# Mutations in a nanobody modelled against Alba

Alba is a DNA- and RNA-binding protein from Archaea. The site considered here was a largely helical surface, bordered by a strand and loops, where hydrophobic side chains lay beside polar and positively charged ones.

Target sequence: MTKETTENKTSKKSKTNENTIYVGNKPSMSYVLAVVTQFQSTGSDEVVIKARGRSISRAVDTAEIVRNRFIKDAEIKDIKIGTESITNEEGRSSNVSSIEIYLLIKKKSK

Starting nanobody sequence: EVQLLESGGGEVQPGGSLRLSCAASGFTDDNYFESWYRQAPGKQREWVSTILSSGRILYAESVKGRFTISRDNAKNTLYLQMSSLRAEDTAVYYCAKDLDDGYVTSESEWDQVYWGQGTLVTVKP

Folding the sequences together gives this model.
Amino acid sequence: MTKETTENKTSKKSKTNENTIYVGNKPSMSYVLAVVTQFQSTGSDEVVIKARGRSISRAVDTAEIVRNRFIKDAEIKDIKIGTESITNEEGRSSNVSSIEIYLLIKKKSK
Amino acid sequence: EVQLLESGGGEVQPGGSLRLSCAASGFTDDNYFESWYRQAPGKQREWVSTILSSGRILYAESVKGRFTISRDNAKNTLYLQMSSLRAEDTAVYYCAKDLDDGYVTSESEWDQVYWGQGTLVTVKP
């Protein structure tokens, strides 16, 4: 049925934040595809979607498209919002809003 | 220099079929998501179908069962076979390549989706 798509040893499961998708300026579907790929290419049941500033709306869109259209077993485990301080090349700081959306694939109970 | 060039659009009756092609040139042999999108007049561009870098295929619900995406690696060409066409399938169809360089995309990094110029599909009454 599926052919060797389960080769977990090529996954990024062992690294810190390997299951994290940072949302930027690509179309939302680009991030949706990245999330779907992450779930399928790793052994992880969890993907984190992160965004800052105006990309936050796209991150929410991404999460909702994934769980409603592509992985209907996915659930939003947690959402964290916050403020991040970023410093430009001239040393000036500015604050931006941030979001972290935790998507979990709900597996059957054992 | 990278280029995507769609072809195969045209006019067709309801229930008809068309095959779109997207010839790619200048791309590295890296892993790309390869997709079709479409845009009807007055509407936002919407996703149609993708071949993931793993080879797995995904379809929008509105086209599932009617459209088939495929790729010829020797010709570096992406195809969309469309059948059972309906008036609502009328749109400009775009192919896209999106680099799958890992599972992390940063707002501060240069991320790029490459688009073709589009090919028009018109389904007439």

All structures and binding outcomes were computed, and none was measured in an experiment. Each mutant was made from, and compared with, the best design so far, called the reference. Residues were numbered sequentially along each chain, without an antibody numbering scheme.

## Asp98Thr

Asp98, in the nanobody's CDR3, lay against target Lys26, formed a salt bridge with it, and hydrogen bonded to target Ser30. With threonine in its place, predicted affinity was lower. No reliable binding geometry emerged, probably because a neutral side chain could not replace the charge pairing.

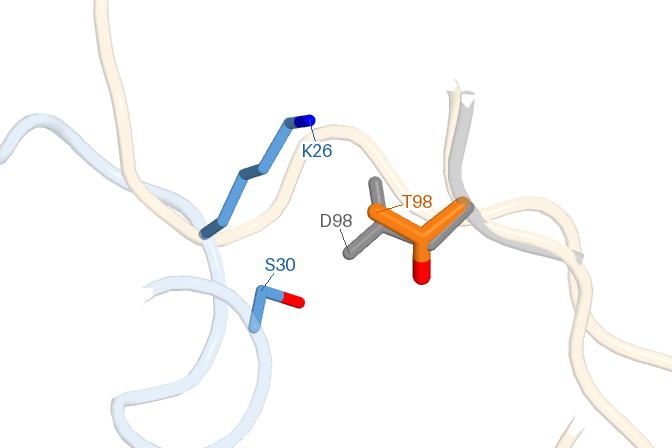
Asp98Thr laid onto the reference pose, with the old side chain gray, the new one orange, and target Lys26 and Ser30 blue. Here and below, any dashes link polar atoms that lie close in one sampled model; the discussion ignores those that don't recur across predictions.

## Phe33Ala

Phe33 of CDR1 rested on the target's helical residues Leu33, Ala34 and Thr37. The alanine mutant was predicted to bind more weakly and could not be placed with confidence. A methyl group presumably covered too little of this mostly nonpolar patch.

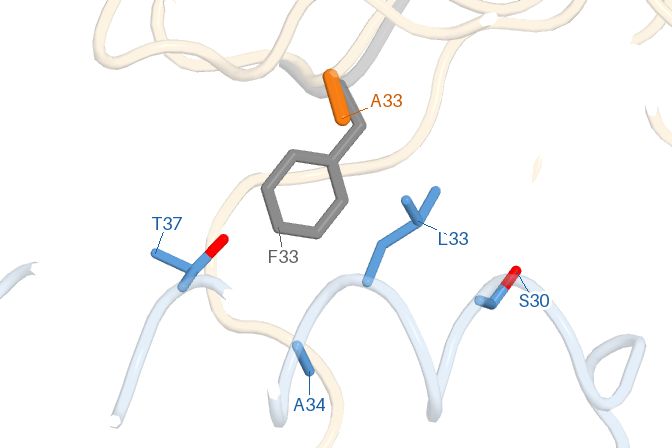
Phe33Ala laid onto the reference pose, with target Ser30, Leu33, Ala34 and Thr37.

## Phe33Tyr

Tyrosine added a hydroxyl to the ring that touched target Leu33, Ala34 and Thr37. The calculation disfavored the change and left the pose uncertain. Burying a hydroxyl without a partner is costly, so this result and the alanine one suggested a need for a large, wholly nonpolar side chain.

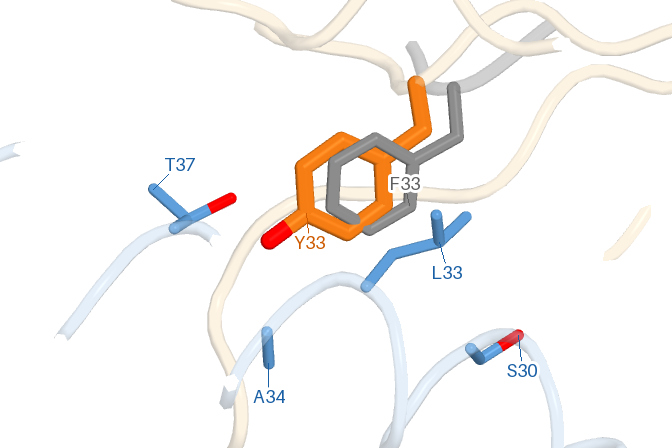
Phe33Tyr beside target Ser30, Leu33, Ala34 and Thr37.

## Thr50Trp

Thr50 in CDR2 contacted target Leu33. Replacing it with tryptophan was predicted to impair binding. The complex had no well-defined arrangement, perhaps because the indole needed more room than the position offered.

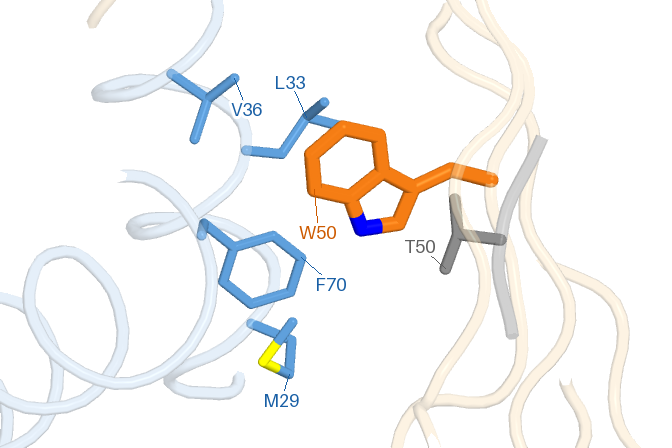
Thr50Trp with target Met29, Leu33, Val36 and Phe70.

## Glu107Leu

Glu107 of CDR3 only grazed target Val23, Gly24 and Arg52. Leucine left predicted affinity about the same, and the starting design remained the reference. The pose shifted, with leucine just brushing Arg52, which suggested that neither side chain contributed much at this edge.

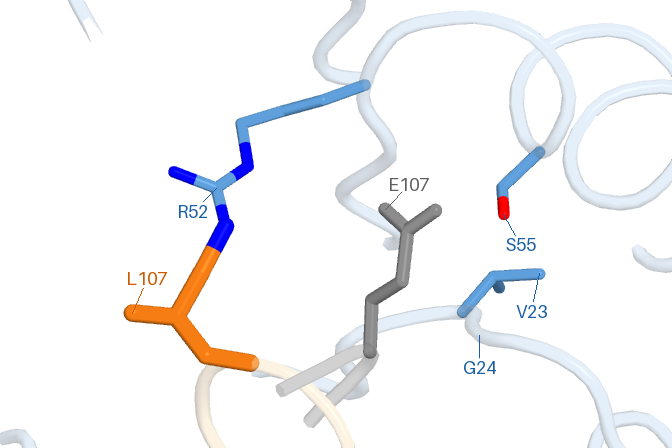
Glu107Leu with target Val23, Gly24, Arg52 and Ser55.

## Asp111Trp

Asp111, also in CDR3, lay against target Lys26. Predicted affinity fell when it became tryptophan, and no dependable pose was found. A small acidic group probably suited the lysine's surroundings better than a bulky aromatic one.

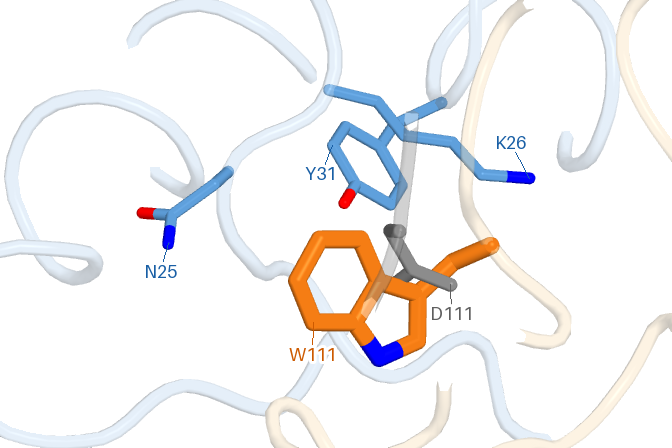
Asp111Trp with target Asn25, Lys26 and Tyr31.

## Thr50Ser

Serine removed one methyl group from nanobody Thr50, which touched target Leu33. This mutant was predicted to bind more tightly and became the reference. Ser50 kept the Leu33 contact. Taken with the tryptophan result, this suggested a confined space in which a smaller residue let the helix settle more comfortably.

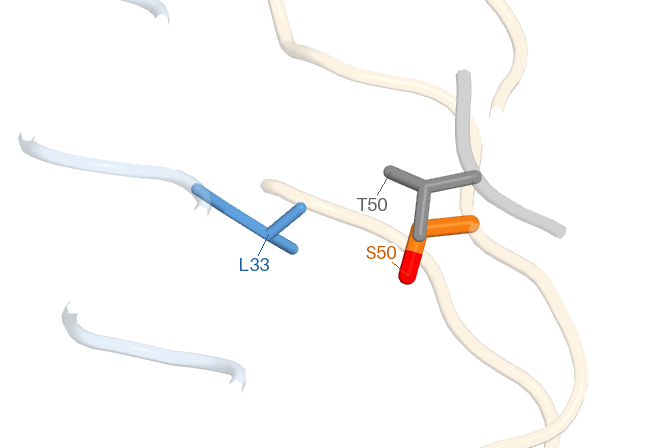
Thr50Ser beside target Leu33.

## Asp101His

Asp101 of CDR3 had no persistent contact with the target. Histidine there was favored by the calculation and was carried forward with Ser50. In a shifted pose, His101 lay against target Ile21 and Ala34. Its largely neutral ring probably suited these nonpolar residues better than a carboxylate, which is costly to remove from water.

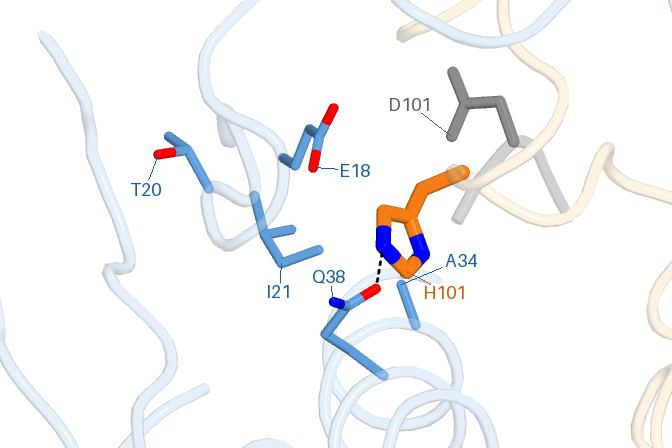
Asp101His, with the previous nanobody laid onto the new pose, near target Glu18, Thr20, Ile21, Ala34 and Gln38.

## Leu52Arg

Leu52 in CDR2 made a hydrophobic contact with target Leu33. With arginine, predicted affinity was far lower, and the nanobody had no convincing placement. The likely cause was a long, charged side chain intruding where two leucines had met.

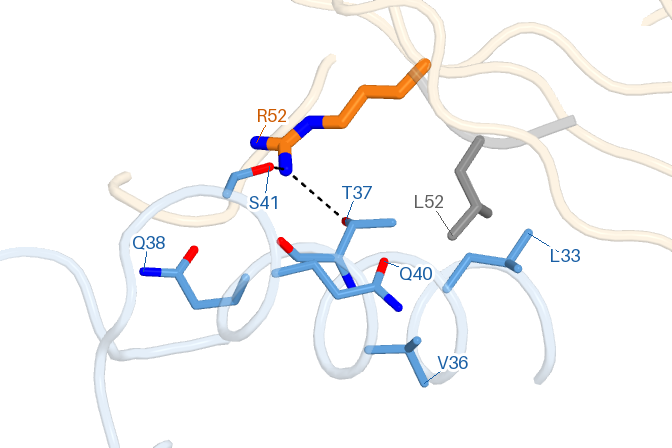
Leu52Arg with target Leu33, Val36, Thr37, Gln38, Gln40 and Ser41.

## Ser50Phe

Nanobody Ser50, in contact with target Leu33, was enlarged to phenylalanine. The mutant was predicted to bind more weakly. Phe50 still touched Leu33, but the pose moved: nanobody Tyr37 gained a hydrogen bond to target Ser30, while nanobody Phe33 lost contact with target Ala34. Bulk at position 50 again appeared to disturb the fit against the helix.

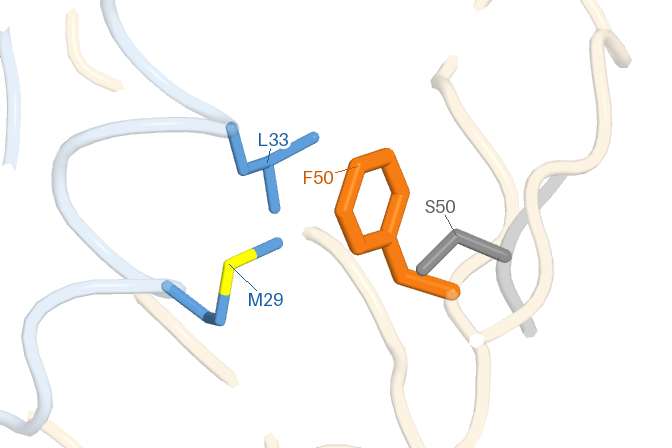
Ser50Phe beside target Met29 and Leu33.

## Tyr32Ala

Tyr32 of CDR1 made no lasting contact with Alba. Shortening it to alanine was predicted to impair binding. The pose changed, and Ala32 likewise had no regular partner, so direct contacts did not explain the loss.

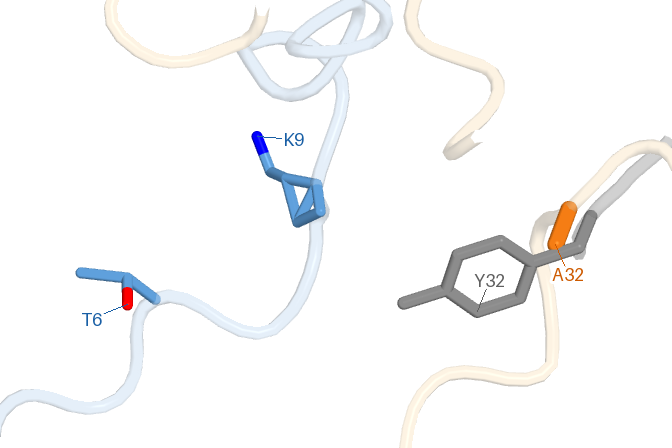
Tyr32Ala with target Thr6 and Lys9.

## Leu99Asp

Leu99 in CDR3 made only glancing contact with target Lys26. Aspartate at this position was disfavored by the calculation. The shifted complex did gain a backbone hydrogen bond between Asp99 and Lys26, but this may not have repaid the loss of leucine's nonpolar bulk.

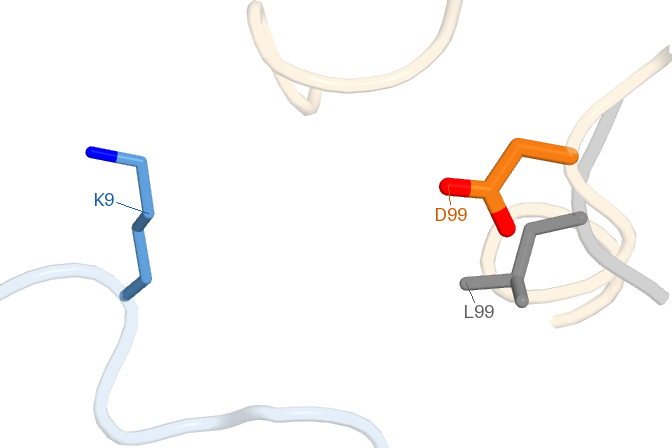
Leu99Asp with target Lys9.

## Arg56Tyr

Arg56 of CDR2 leaned on target Gln40. Predicted affinity was essentially unchanged with tyrosine, and the mutation was not retained. Tyr56 met the same glutamine, so this contact did not appear to require a positive charge.

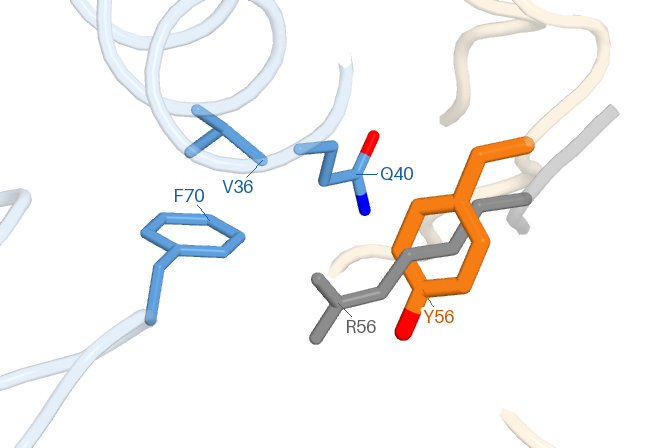
Arg56Tyr with target Val36, Gln40 and Phe70.

## Tyr32Asn

Nanobody Tyr32, which lacked a consistent target partner, was changed to asparagine. The mutant was predicted to bind far more weakly. Asn32 made no stable contact either, but the pose moved. Nanobody Asp98 lost its salt bridge to target Lys26, while that lysine gained a backbone hydrogen bond with nanobody Leu99 and a contact with nanobody Asp111. Since alanine was also disfavored, the tyrosine ring may have helped to hold the binding loops in position.

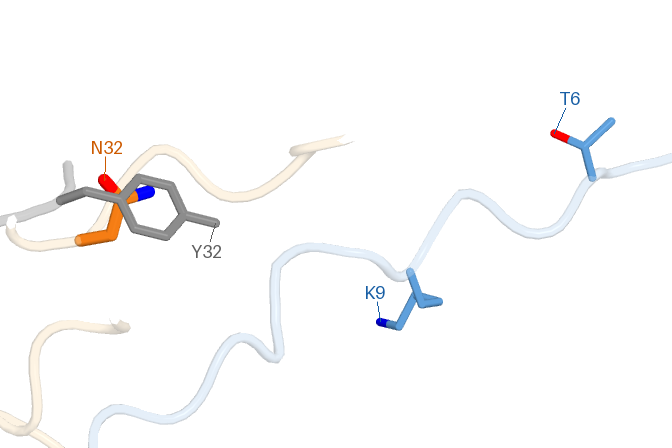
Tyr32Asn with target Thr6 and Lys9.

## Leu99Ser

Serine replaced nanobody Leu99, which scarcely reached target Lys26. Predicted affinity was lower. The pose shifted, yet Ser99 brushed Lys26 much as leucine had, leaving no clear explanation in the contacts. With both polar replacements disfavored, leucine may have served to support the shape of CDR3.

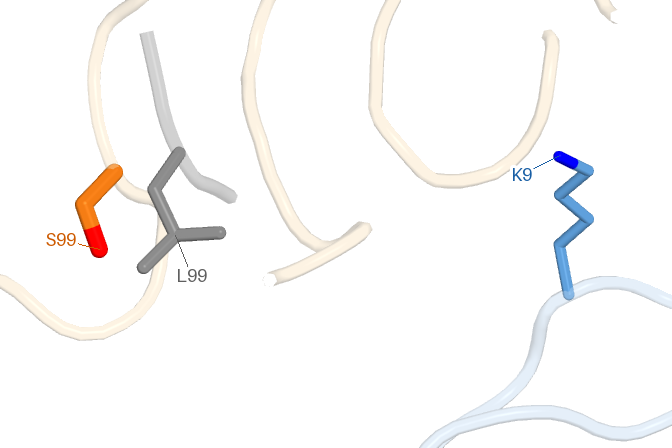
Leu99Ser with target Lys9.

## Asp98Glu

In the reference, nanobody Asp98 formed a salt bridge with target Lys26 and a hydrogen bond with target Ser30. Lengthening it to glutamate was predicted to improve binding, and the mutation was kept. In an adjusted pose, Glu98 preserved both interactions and also packed against Ser30. Unlike threonine, it retained the charge, and its extra methylene probably allowed a closer fit.

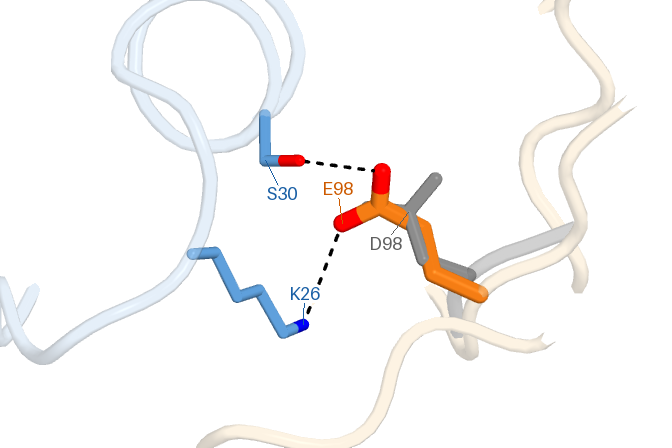
Asp98Glu beside target Lys26 and Ser30.

## Thr50Ser/Asp98Glu/Asp101His

The best design of the series carried Thr50Ser/Asp98Glu/Asp101His. Its predicted affinity was far higher than that of the starting nanobody, and its interface was modelled with confidence.

Final nanobody sequence: EVQLLESGGGEVQPGGSLRLSCAASGFTDDNYFESWYRQAPGKQREWVSSILSSGRILYAESVKGRFTISRDNAKNTLYLQMSSLRAEDTAVYYCAKELDHGYVTSESEWDQVYWGQGTLVTVKP

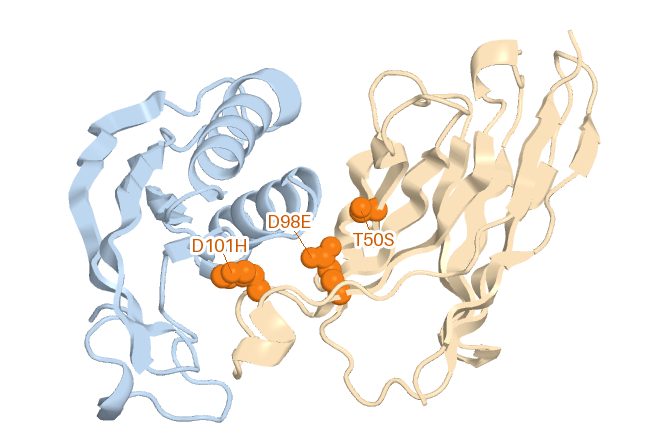
The whole final complex, with Alba pale blue, the nanobody pale orange, and the side chains of Thr50Ser/Asp98Glu/Asp101His as orange spheres.

## What the predictions favored against Alba

The predictions favored close, largely nonpolar coverage of the helix bearing target Leu33, Ala34 and Thr37. On the nanobody, this meant phenylalanine at 33, leucine at 52 and a small residue at 50, where serine fared best. Histidine at 101 extended the coverage to target Ile21. Nanobody Trp47 met target Met29 and, together with nanobody Leu58, target Phe70, although neither position was varied.

At target Lys26 and Ser30, the calculation favored an acidic residue at nanobody position 98, with glutamate ahead of aspartate. It also preferred aspartate to tryptophan at 111. In the final model, Asp111 lay against target Gly24 and Asn25 and hydrogen bonded to the Asn25 backbone and to target Tyr31. Other contacts went untested, including those of nanobody Tyr37 and Trp115 with target Pro27, and a salt bridge from nanobody Asp29 to target Lys13.

Nanobody positions 56 and 107 each tolerated the one replacement tried. The changes to avoid, according to the predictions, were added bulk at 50 or 111, arginine at 52, loss of the acid at 98, and removal or hydroxylation of the ring at 33. Tyr32 and Leu99 of the nanobody were also best retained, even though they made little or no direct contact with Alba.